Client: What is that lysine on the target's helix, sitting one turn from an aspartate?

Consultant: It marks a site where charged side chains lie beside a hydrophobic stretch and a short strand. The target is a type II toxin-antitoxin system RelE/ParE family toxin from Hyphomicrobiales, possibly just one domain of it.

Client: The target sequence is MKHRLTPKADTDIAGILRSTRKMFGPQQVLAYAKIISDGIDMVASDPNRVNCRVQDDVGAGVKSFHLEHVSARKGSASHQLFFVLKPDEDGQEEVVILSVLHDRMTPRRRLARVLRDEEVELPTASDPRR

My starting nanobody, numbered sequentially along the chain, is EVQLQASGGGLVQPGGSLRLSCAASGITVPPKIMSWYRQAPGKQREVVATIFKNNVKYYQDSVEGRFTISRDMAKNTVYLQMNSLKPEDTAVYFCNAYASGGSNSDYWGQGTQVTVSS

Computed backbone of the complex, before any changes:
Amino acid sequence: MKHRLTPKADTDIAGILRSTRKMFGPQQVLAYAKIISDGIDMVASDPNRVNCRVQDDVGAGVKSFHLEHVSARKGSASHQLFFVLKPDEDGQEEVVILSVLHDRMTPRRRLARVLRDEEVELPTASDPRR
Amino acid sequence: EVQLQASGGGLVQPGGSLRLSCAASGITVPPKIMSWYRQAPGKQREVVATIFKNNVKYYQDSVEGRFTISRDMAKNTVYLQMNSLKPEDTAVYFCNAYASGGSNSDYWGQGTQVTVSS
């Protein structure tokens, strides 16, 4: 399936790689770049795989994929891809990678702007369970 | 078979510029990631700049602002524009491609020597 990244996702990836160099050294930069790239390809090849989790409380049709599933080793990555399926300019479905977020980040707040920019419906704030 | 041919190295004075090129052949699908590495004598090979096929770019801190990675998708070629060169940039520069497809393999080019000296 065709895919694209939002400007936010681009910025997130560059920042993650810069942080990876600072925290773990230059050898880990390429290793993590491969994990991110392979994770994007996995989502694009099957956006409904069992490791793609529904995230409707973040936004309508939003899903996530934890990058640890690229290597099938727990703890191998600390970030998740957040994505939606949207029609492209030719009307064919494409995967839109909205953002790449660290596990400790709150997706609902971090994604609000990019979801609006991509015209994705947000859940209502009046839900008492939210 | 994927093959990478790097070129554009040479001898240049401090403050000078060089443009490296790396052409990939034998590719059926554009590489997911193309990178420039360098290795100075007695040092480990290190990543200098990386470009994803979606045009996300990464630079090592020591070269950011001076070096620019780019690519031509039609030619399967990656470039490294190196400005404001310093003696510390002296190294053999290697290109690397991380290819997509069934095996997700790394491919390395032969190095090209960059020497920054008066």

Consultant: That lysine is the target's K34, and the aspartate is D38. Every structure and binding outcome here is a computed prediction, with nothing measured. Each mutant is built on the best design so far and replaces it only if predicted to do better.

Client: Take N54L, in the binder's CDR2. The asparagine rests against L5 on the target's strand.

Consultant: The swap is expected to help greatly, and it is kept. Leucine makes no steady contact itself, but binder F52 gains target I36 and I40, and binder K53 hydrogen-bonds to target H3, while contacts with target L17 and R21 are lost. The benefit may come from the loop settling differently.

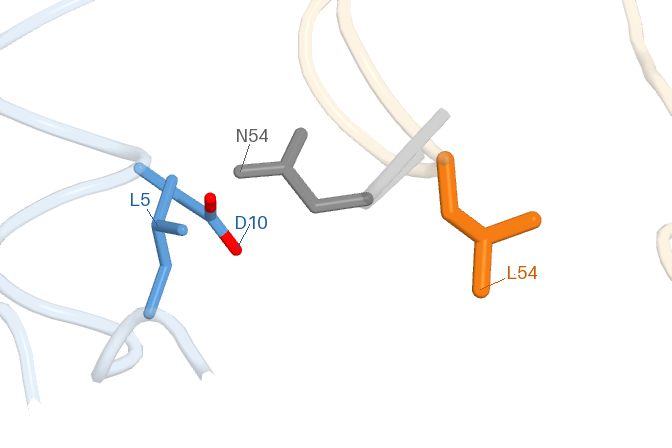
N54L near target L5 and D10, with the old side chain gray, the new one orange and target residues blue. Throughout, dashed lines are the polar contacts of just the one model drawn; some don't hold up in repeat predictions, and the text doesn't count them.

Client: What about A99I in CDR3? The alanine has no steady contact with the target.

Consultant: It is computed to be unfavorable. Isoleucine finds no partner either, and the pose shifts. Binder F52 trades target I36 and I40 for L17, and K53 loses its bond to target H3. The extra bulk may act indirectly.

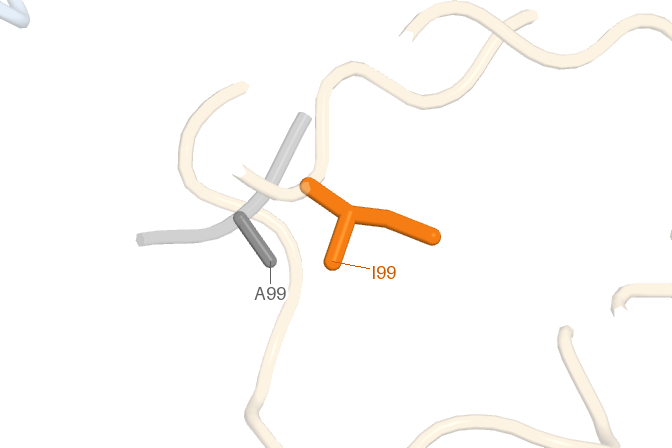
A99I, with no target residue near enough to draw.

Client: And G101D, at another CDR3 position with no lasting contact?

Consultant: Expect it to hurt. The aspartate also stays clear of the target, and binder F52 loses target I13. The loop may need glycine's flexibility, but the contacts don't settle that.

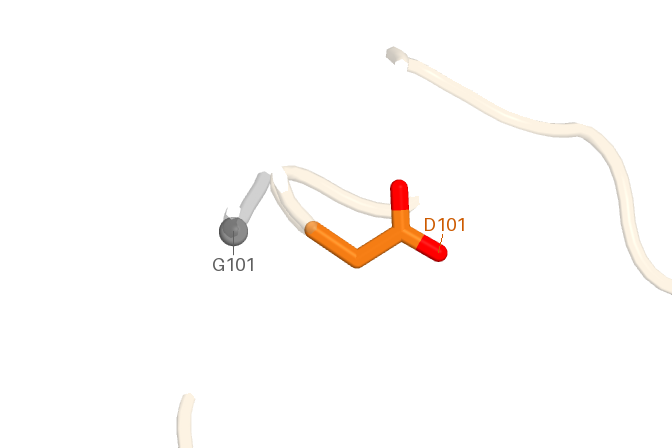
G101D, with no target residue in drawing range.

Client: Consider F52L+N55K+Y59W in CDR2. F52 lies against target I13, A33, I36, S37 and I40, N55 hydrogen-bonds to D10, and Y59 grazes R21.

Consultant: The combination is computed to be unfavorable. W59 makes a backbone hydrogen bond to target R21, but L52 reaches only L17 and A33, K55 has no steady partner, and binder V56 comes off target D10 and I13. Looser loop packing could explain it, though no single swap can be blamed.

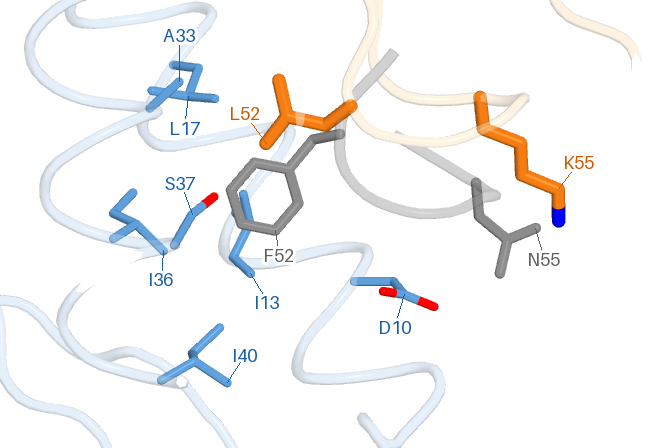
F52L and N55K with target D10, I13, L17, A33, I36, S37 and I40.

Client: Suppose it is F52L+N55G, replacing that same phenylalanine on the helix and the asparagine bonded to target D10.

Consultant: This pair is expected to help, and becomes the best design so far. L52 brushes target I13, L17, A33 and S37, and G55 grazes D10. Binder K53 loses its bond to target H3, but L54 now settles on H3 and L5, and Y58 regains L17. Glycine may let the loop turn more easily, although the swaps share the credit.

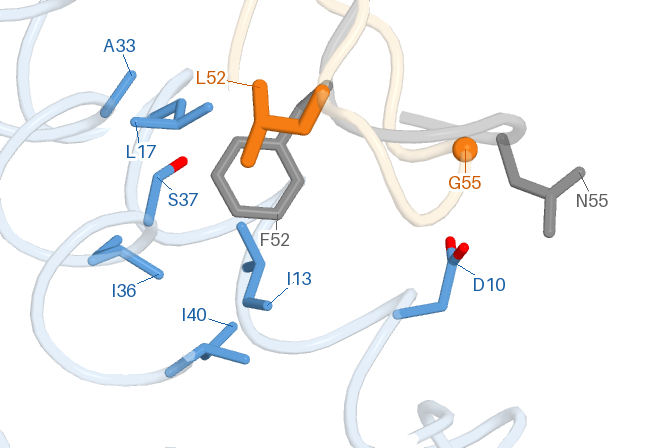
F52L and N55G beside target D10, I13, L17, A33, I36, S37 and I40.

Client: How does Y98L fare? This CDR3 tyrosine leans on target K34 and D38 and hydrogen-bonds to D38.

Consultant: It is expected to hurt. Leucine keeps K34 but loses D38. Binder N104 picks up K34, yet D106 loses its salt bridge to it, and I33 leaves target S37. Tyrosine probably fits because its ring can lie along the lysine while its hydroxyl reaches the aspartate.

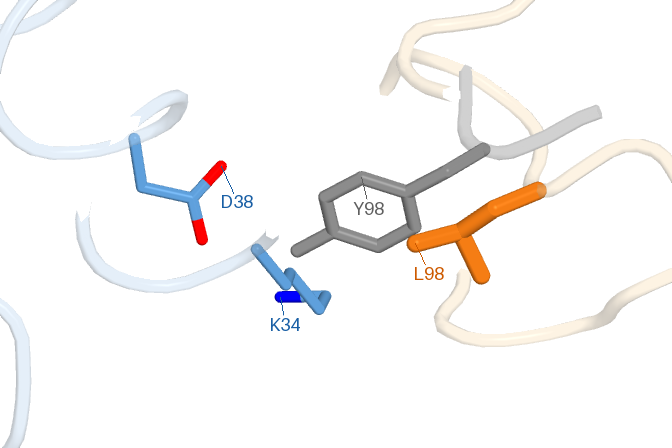
Y98L with target K34 and D38.

Client: Then L54M+Y98K+D106Y? L54 covers target H3, R4 and L5, Y98 holds K34 and D38, and D106 in CDR3 pairs with K34.

Consultant: That is computed to be strongly unfavorable. No reliable pose emerges, so new contacts can't be described. Removing an acid and adding a lysine near target K34 could cause repulsion, but that is only a guess.

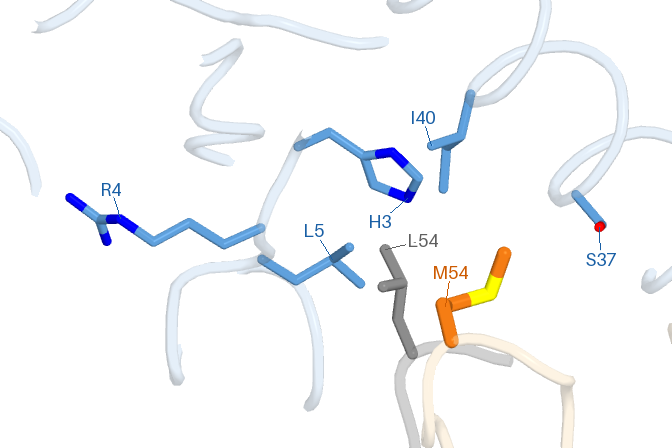
L54M near target H3, R4, L5, S37 and I40.

Client: What of L54E+Y98R, putting charges in place of the leucine on the target's strand and the tyrosine on K34 and D38?

Consultant: The result is computed to be unfavorable. E54 hydrogen-bonds to target H3 and touches L5 and I40, but sits near the like charge of D41. R98 contacts only K34, also a like charge. Binder N104 gains a hydrogen bond to K34 while D106 loses its salt bridge. Either mismatch could contribute.

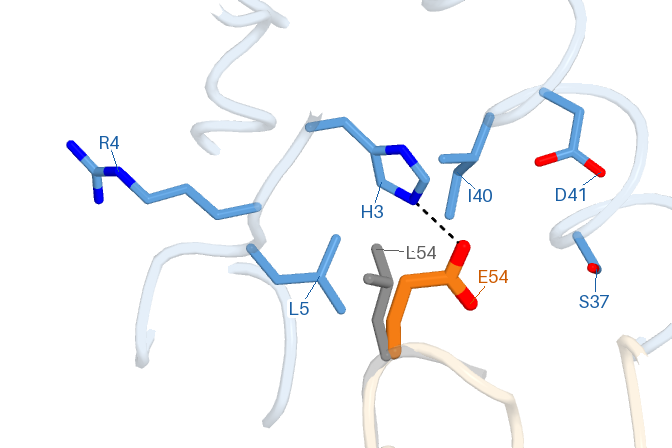
L54E with target H3, R4, L5, S37, I40 and D41.

Client: Take K32R+S100V+N104P. K32 in CDR1 touches target S37 and forms salt bridges with D38 and D41. In CDR3, S100 skims D41 and N104 skims D38.

Consultant: Together they are expected to help, and all are carried forward. R32 keeps the salt bridges and S37, and now also packs against both aspartates. V100 has no steady contact, and P104 only skims D38. Arginine's broad charged group may suit the acidic pair, and proline may stiffen CDR3, but neither effect is isolated.

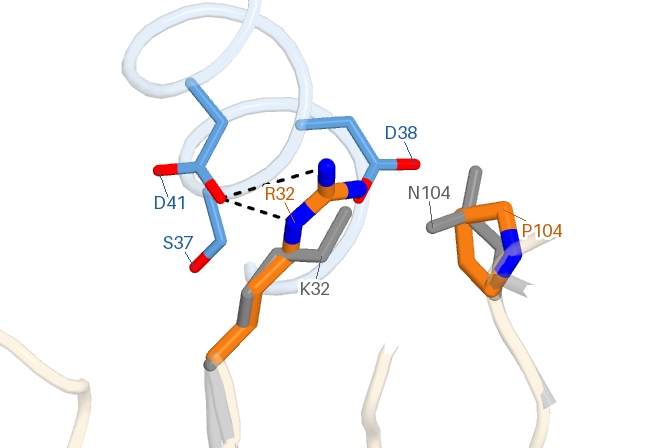
K32R and N104P with target S37, D38 and D41.

Client: And Y59Q+Y98M? Y59 now has no steady contact, while Y98 still holds target K34 and D38.

Consultant: Expect these to hurt badly. Q59 finds no partner, and M98 keeps only K34. Binder Q60 gains a hydrogen bond to target R21, but packing is lost between binder R32 and target D41, I33 and S37, and V47 and L30. Methionine's lack of a hydroxyl for D38 plausibly contributes.

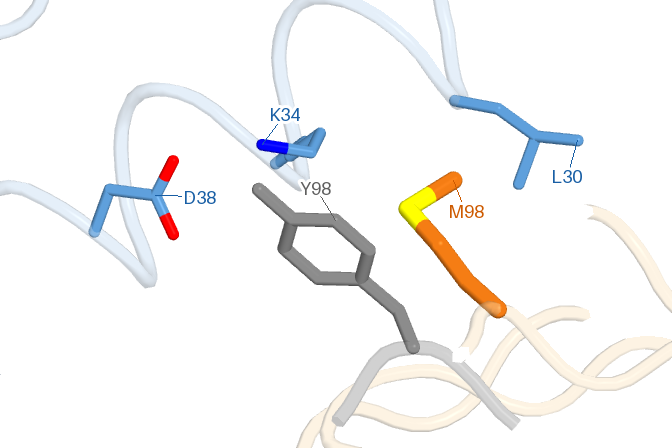
Y98M beside target L30, K34 and D38.

Client: How about R32Y+Y58H+D106Y? R32 bridges target D38 and D41, Y58 in CDR2 rests on L17 and V29, and D106 pairs with K34.

Consultant: This mutant is computed to be unfavorable by a wide margin. Y32 and Y106 touch D41 and K34 respectively, but cannot form salt bridges. H58 keeps its predecessor's partners and adds R21. Binder K53 also loses a salt bridge to target D41, so lost charge pairing is a likely cause.

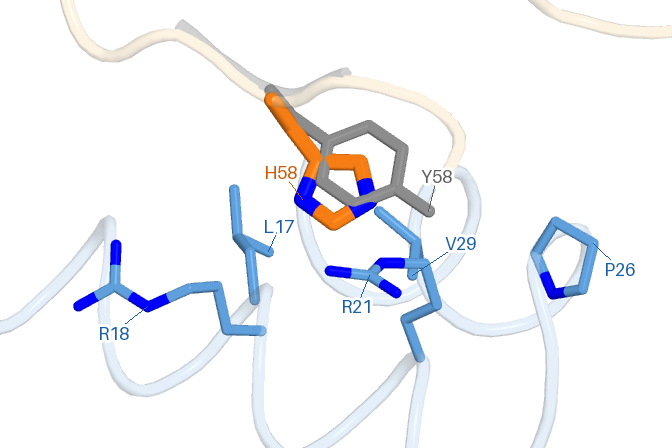
Y58H with target L17, R18, R21, P26 and V29.

Client: What happens with R32N+Y98R+D106E? The old residues hold target S37, D38, D41 and K34 between them.

Consultant: They are expected to hurt a great deal. N32 touches S37 and hydrogen-bonds to D38 without salt bridges, R98 moves to target L30, and E106 has no steady partner despite keeping the charge. The network around K34 and the aspartates seems to unravel.

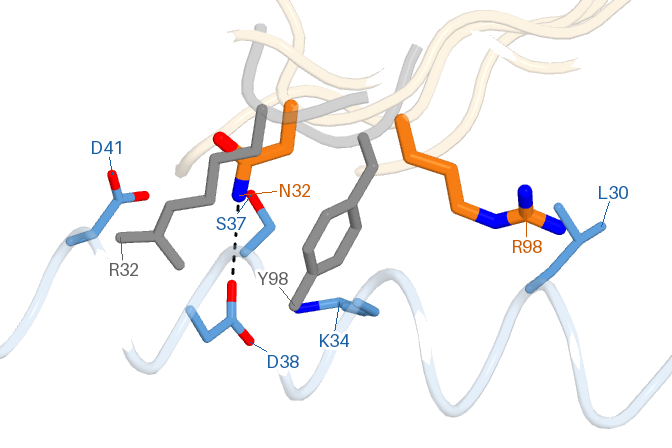
R32N and Y98R with target L30, K34, S37, D38 and D41.

Client: Consider I33L+Y98A+D106E. I33 in CDR1 sits on target A33, K34 and S37, beside Y98 on K34 and D38, and D106 on K34.

Consultant: The set is computed to be unfavorable. L33 loses S37, A98 hardly reaches K34, and E106 again goes unpaired. Binder R32 shifts toward K34 and loses its salt bridge to D41. Removing the ring may leave its neighbors less well positioned, though the other swaps could matter too.

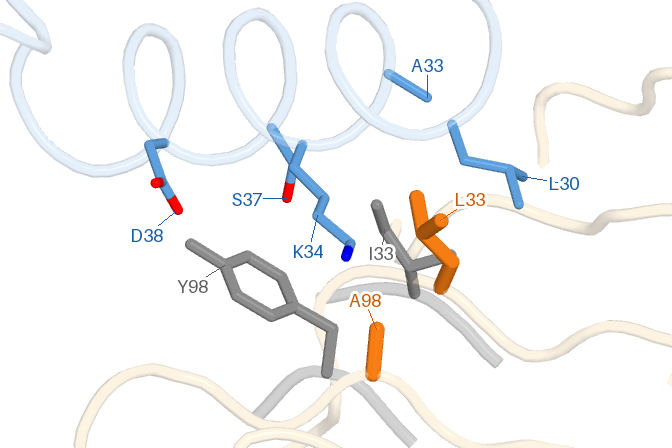
I33L and Y98A near target L30, A33, K34, S37 and D38.

Client: And L54I alone? The leucine spans target H3, R4 and L5.

Consultant: It is expected to hurt severely. Isoleucine keeps only L5, and binder V47 comes off target L30. The two side chains are the same size and similarly hydrophobic, so shape is the likely issue: isoleucine branches closer to the backbone.

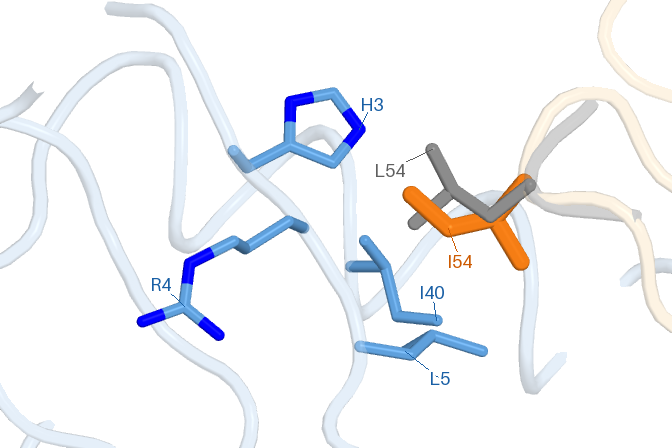
L54I with target H3, R4, L5 and I40.

Client: What about L52F+L54H? L52 lightly touches target I13, L17, A33 and S37, and L54 lies along the strand.

Consultant: That pair is computed to be very unfavorable. F52 packs more fully against those same residues, but H54 retains only L5. Binder K53 loses its salt bridge to target D41, and V47 loses L30. The reduced strand coverage resembles isoleucine's, which suggests position 54 without proving it.

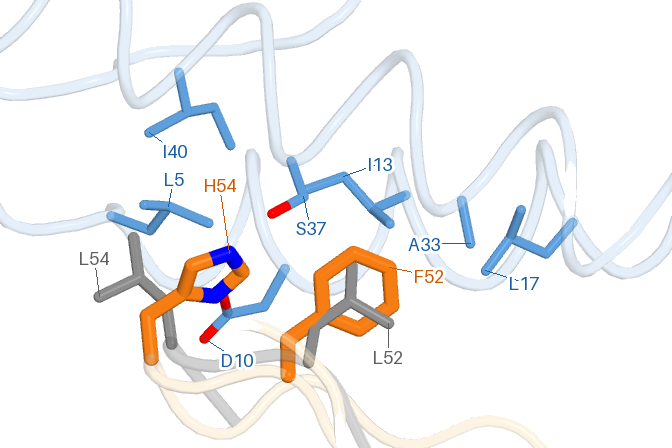
L54H and L52F with target L5, D10, I13, L17, A33, S37 and I40.

Client: Take L54M+V56T. L54 covers target H3, R4 and L5, and V56 in CDR2 nestles against D10, I13 and A14.

Consultant: These are expected to hurt. M54 keeps the strand contacts, while T56 hydrogen-bonds to D10 and still touches I13 and A14. The contacts don't explain the loss, though methionine's flexibility or a partly buried hydroxyl might carry a cost.

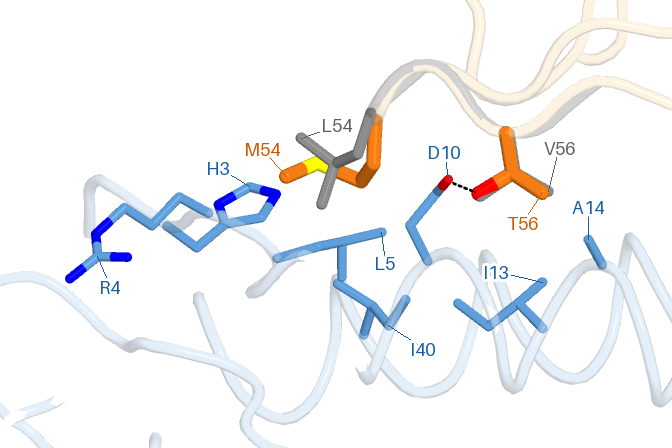
V56T and L54M with target H3, R4, L5, D10, I13, A14 and I40.

Client: And R32N by itself? The arginine touches target S37 and forms salt bridges with D38 and D41.

Consultant: The swap is computed to be unfavorable. Asparagine hydrogen-bonds to S37 and D41, but the salt bridges go, and binder V47 loses target L30. A short, neutral side chain seems a poor substitute for a long, positive one here.

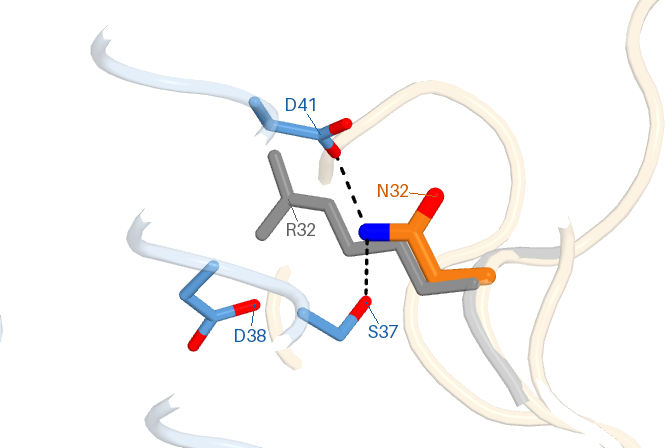
R32N with target S37, D38 and D41.

Client: Which design comes out best overall?

Consultant: The one carrying K32R+F52L+N54L+N55G+S100V+N104P, predicted to bind far better than the start, with a confidently modelled interface. Its sequence is EVQLQASGGGLVQPGGSLRLSCAASGITVPPRIMSWYRQAPGKQREVVATILKLGVKYYQDSVEGRFTISRDMAKNTVYLQMNSLKPEDTAVYFCNAYAVGGSPSDYWGQGTQVTVSS

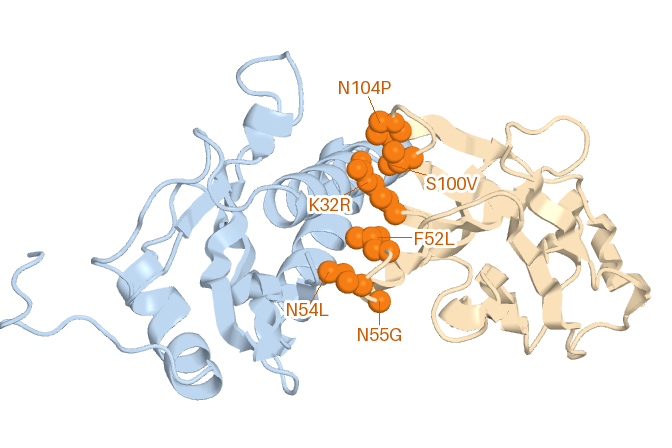
The whole final complex, target pale blue and binder pale orange, with side chains that differ from the start as orange spheres.

Client: So what does this target want from a binder?

Consultant: The predictions favor complementary charges along its helix: arginine at binder position 32 for target D38 and D41, lysine at 53 for D41, and aspartate at 106 for K34. They favor tyrosine at 98, spanning K34 and D38. Every mutant replacing it fares worse, although only Y98L does so alone.

On the strand they favor leucine at 54, covering target H3, R4 and L5, in a loop with leucine at 52 and glycine at 55. The modelled interface also rests on binder I33 against target A33, K34 and S37, V56 against D10, I13 and A14, Y58 against L17 and V29, V47 against L30, and D61 paired with R21.

They argue against neutral side chains at 32, isoleucine at 54, isoleucine at 99 and aspartate at 101. Less certainly, since those swaps come in combinations, they discourage an acid at 54, a positive charge at 98, and replacing the aspartate at 106, even with glutamate.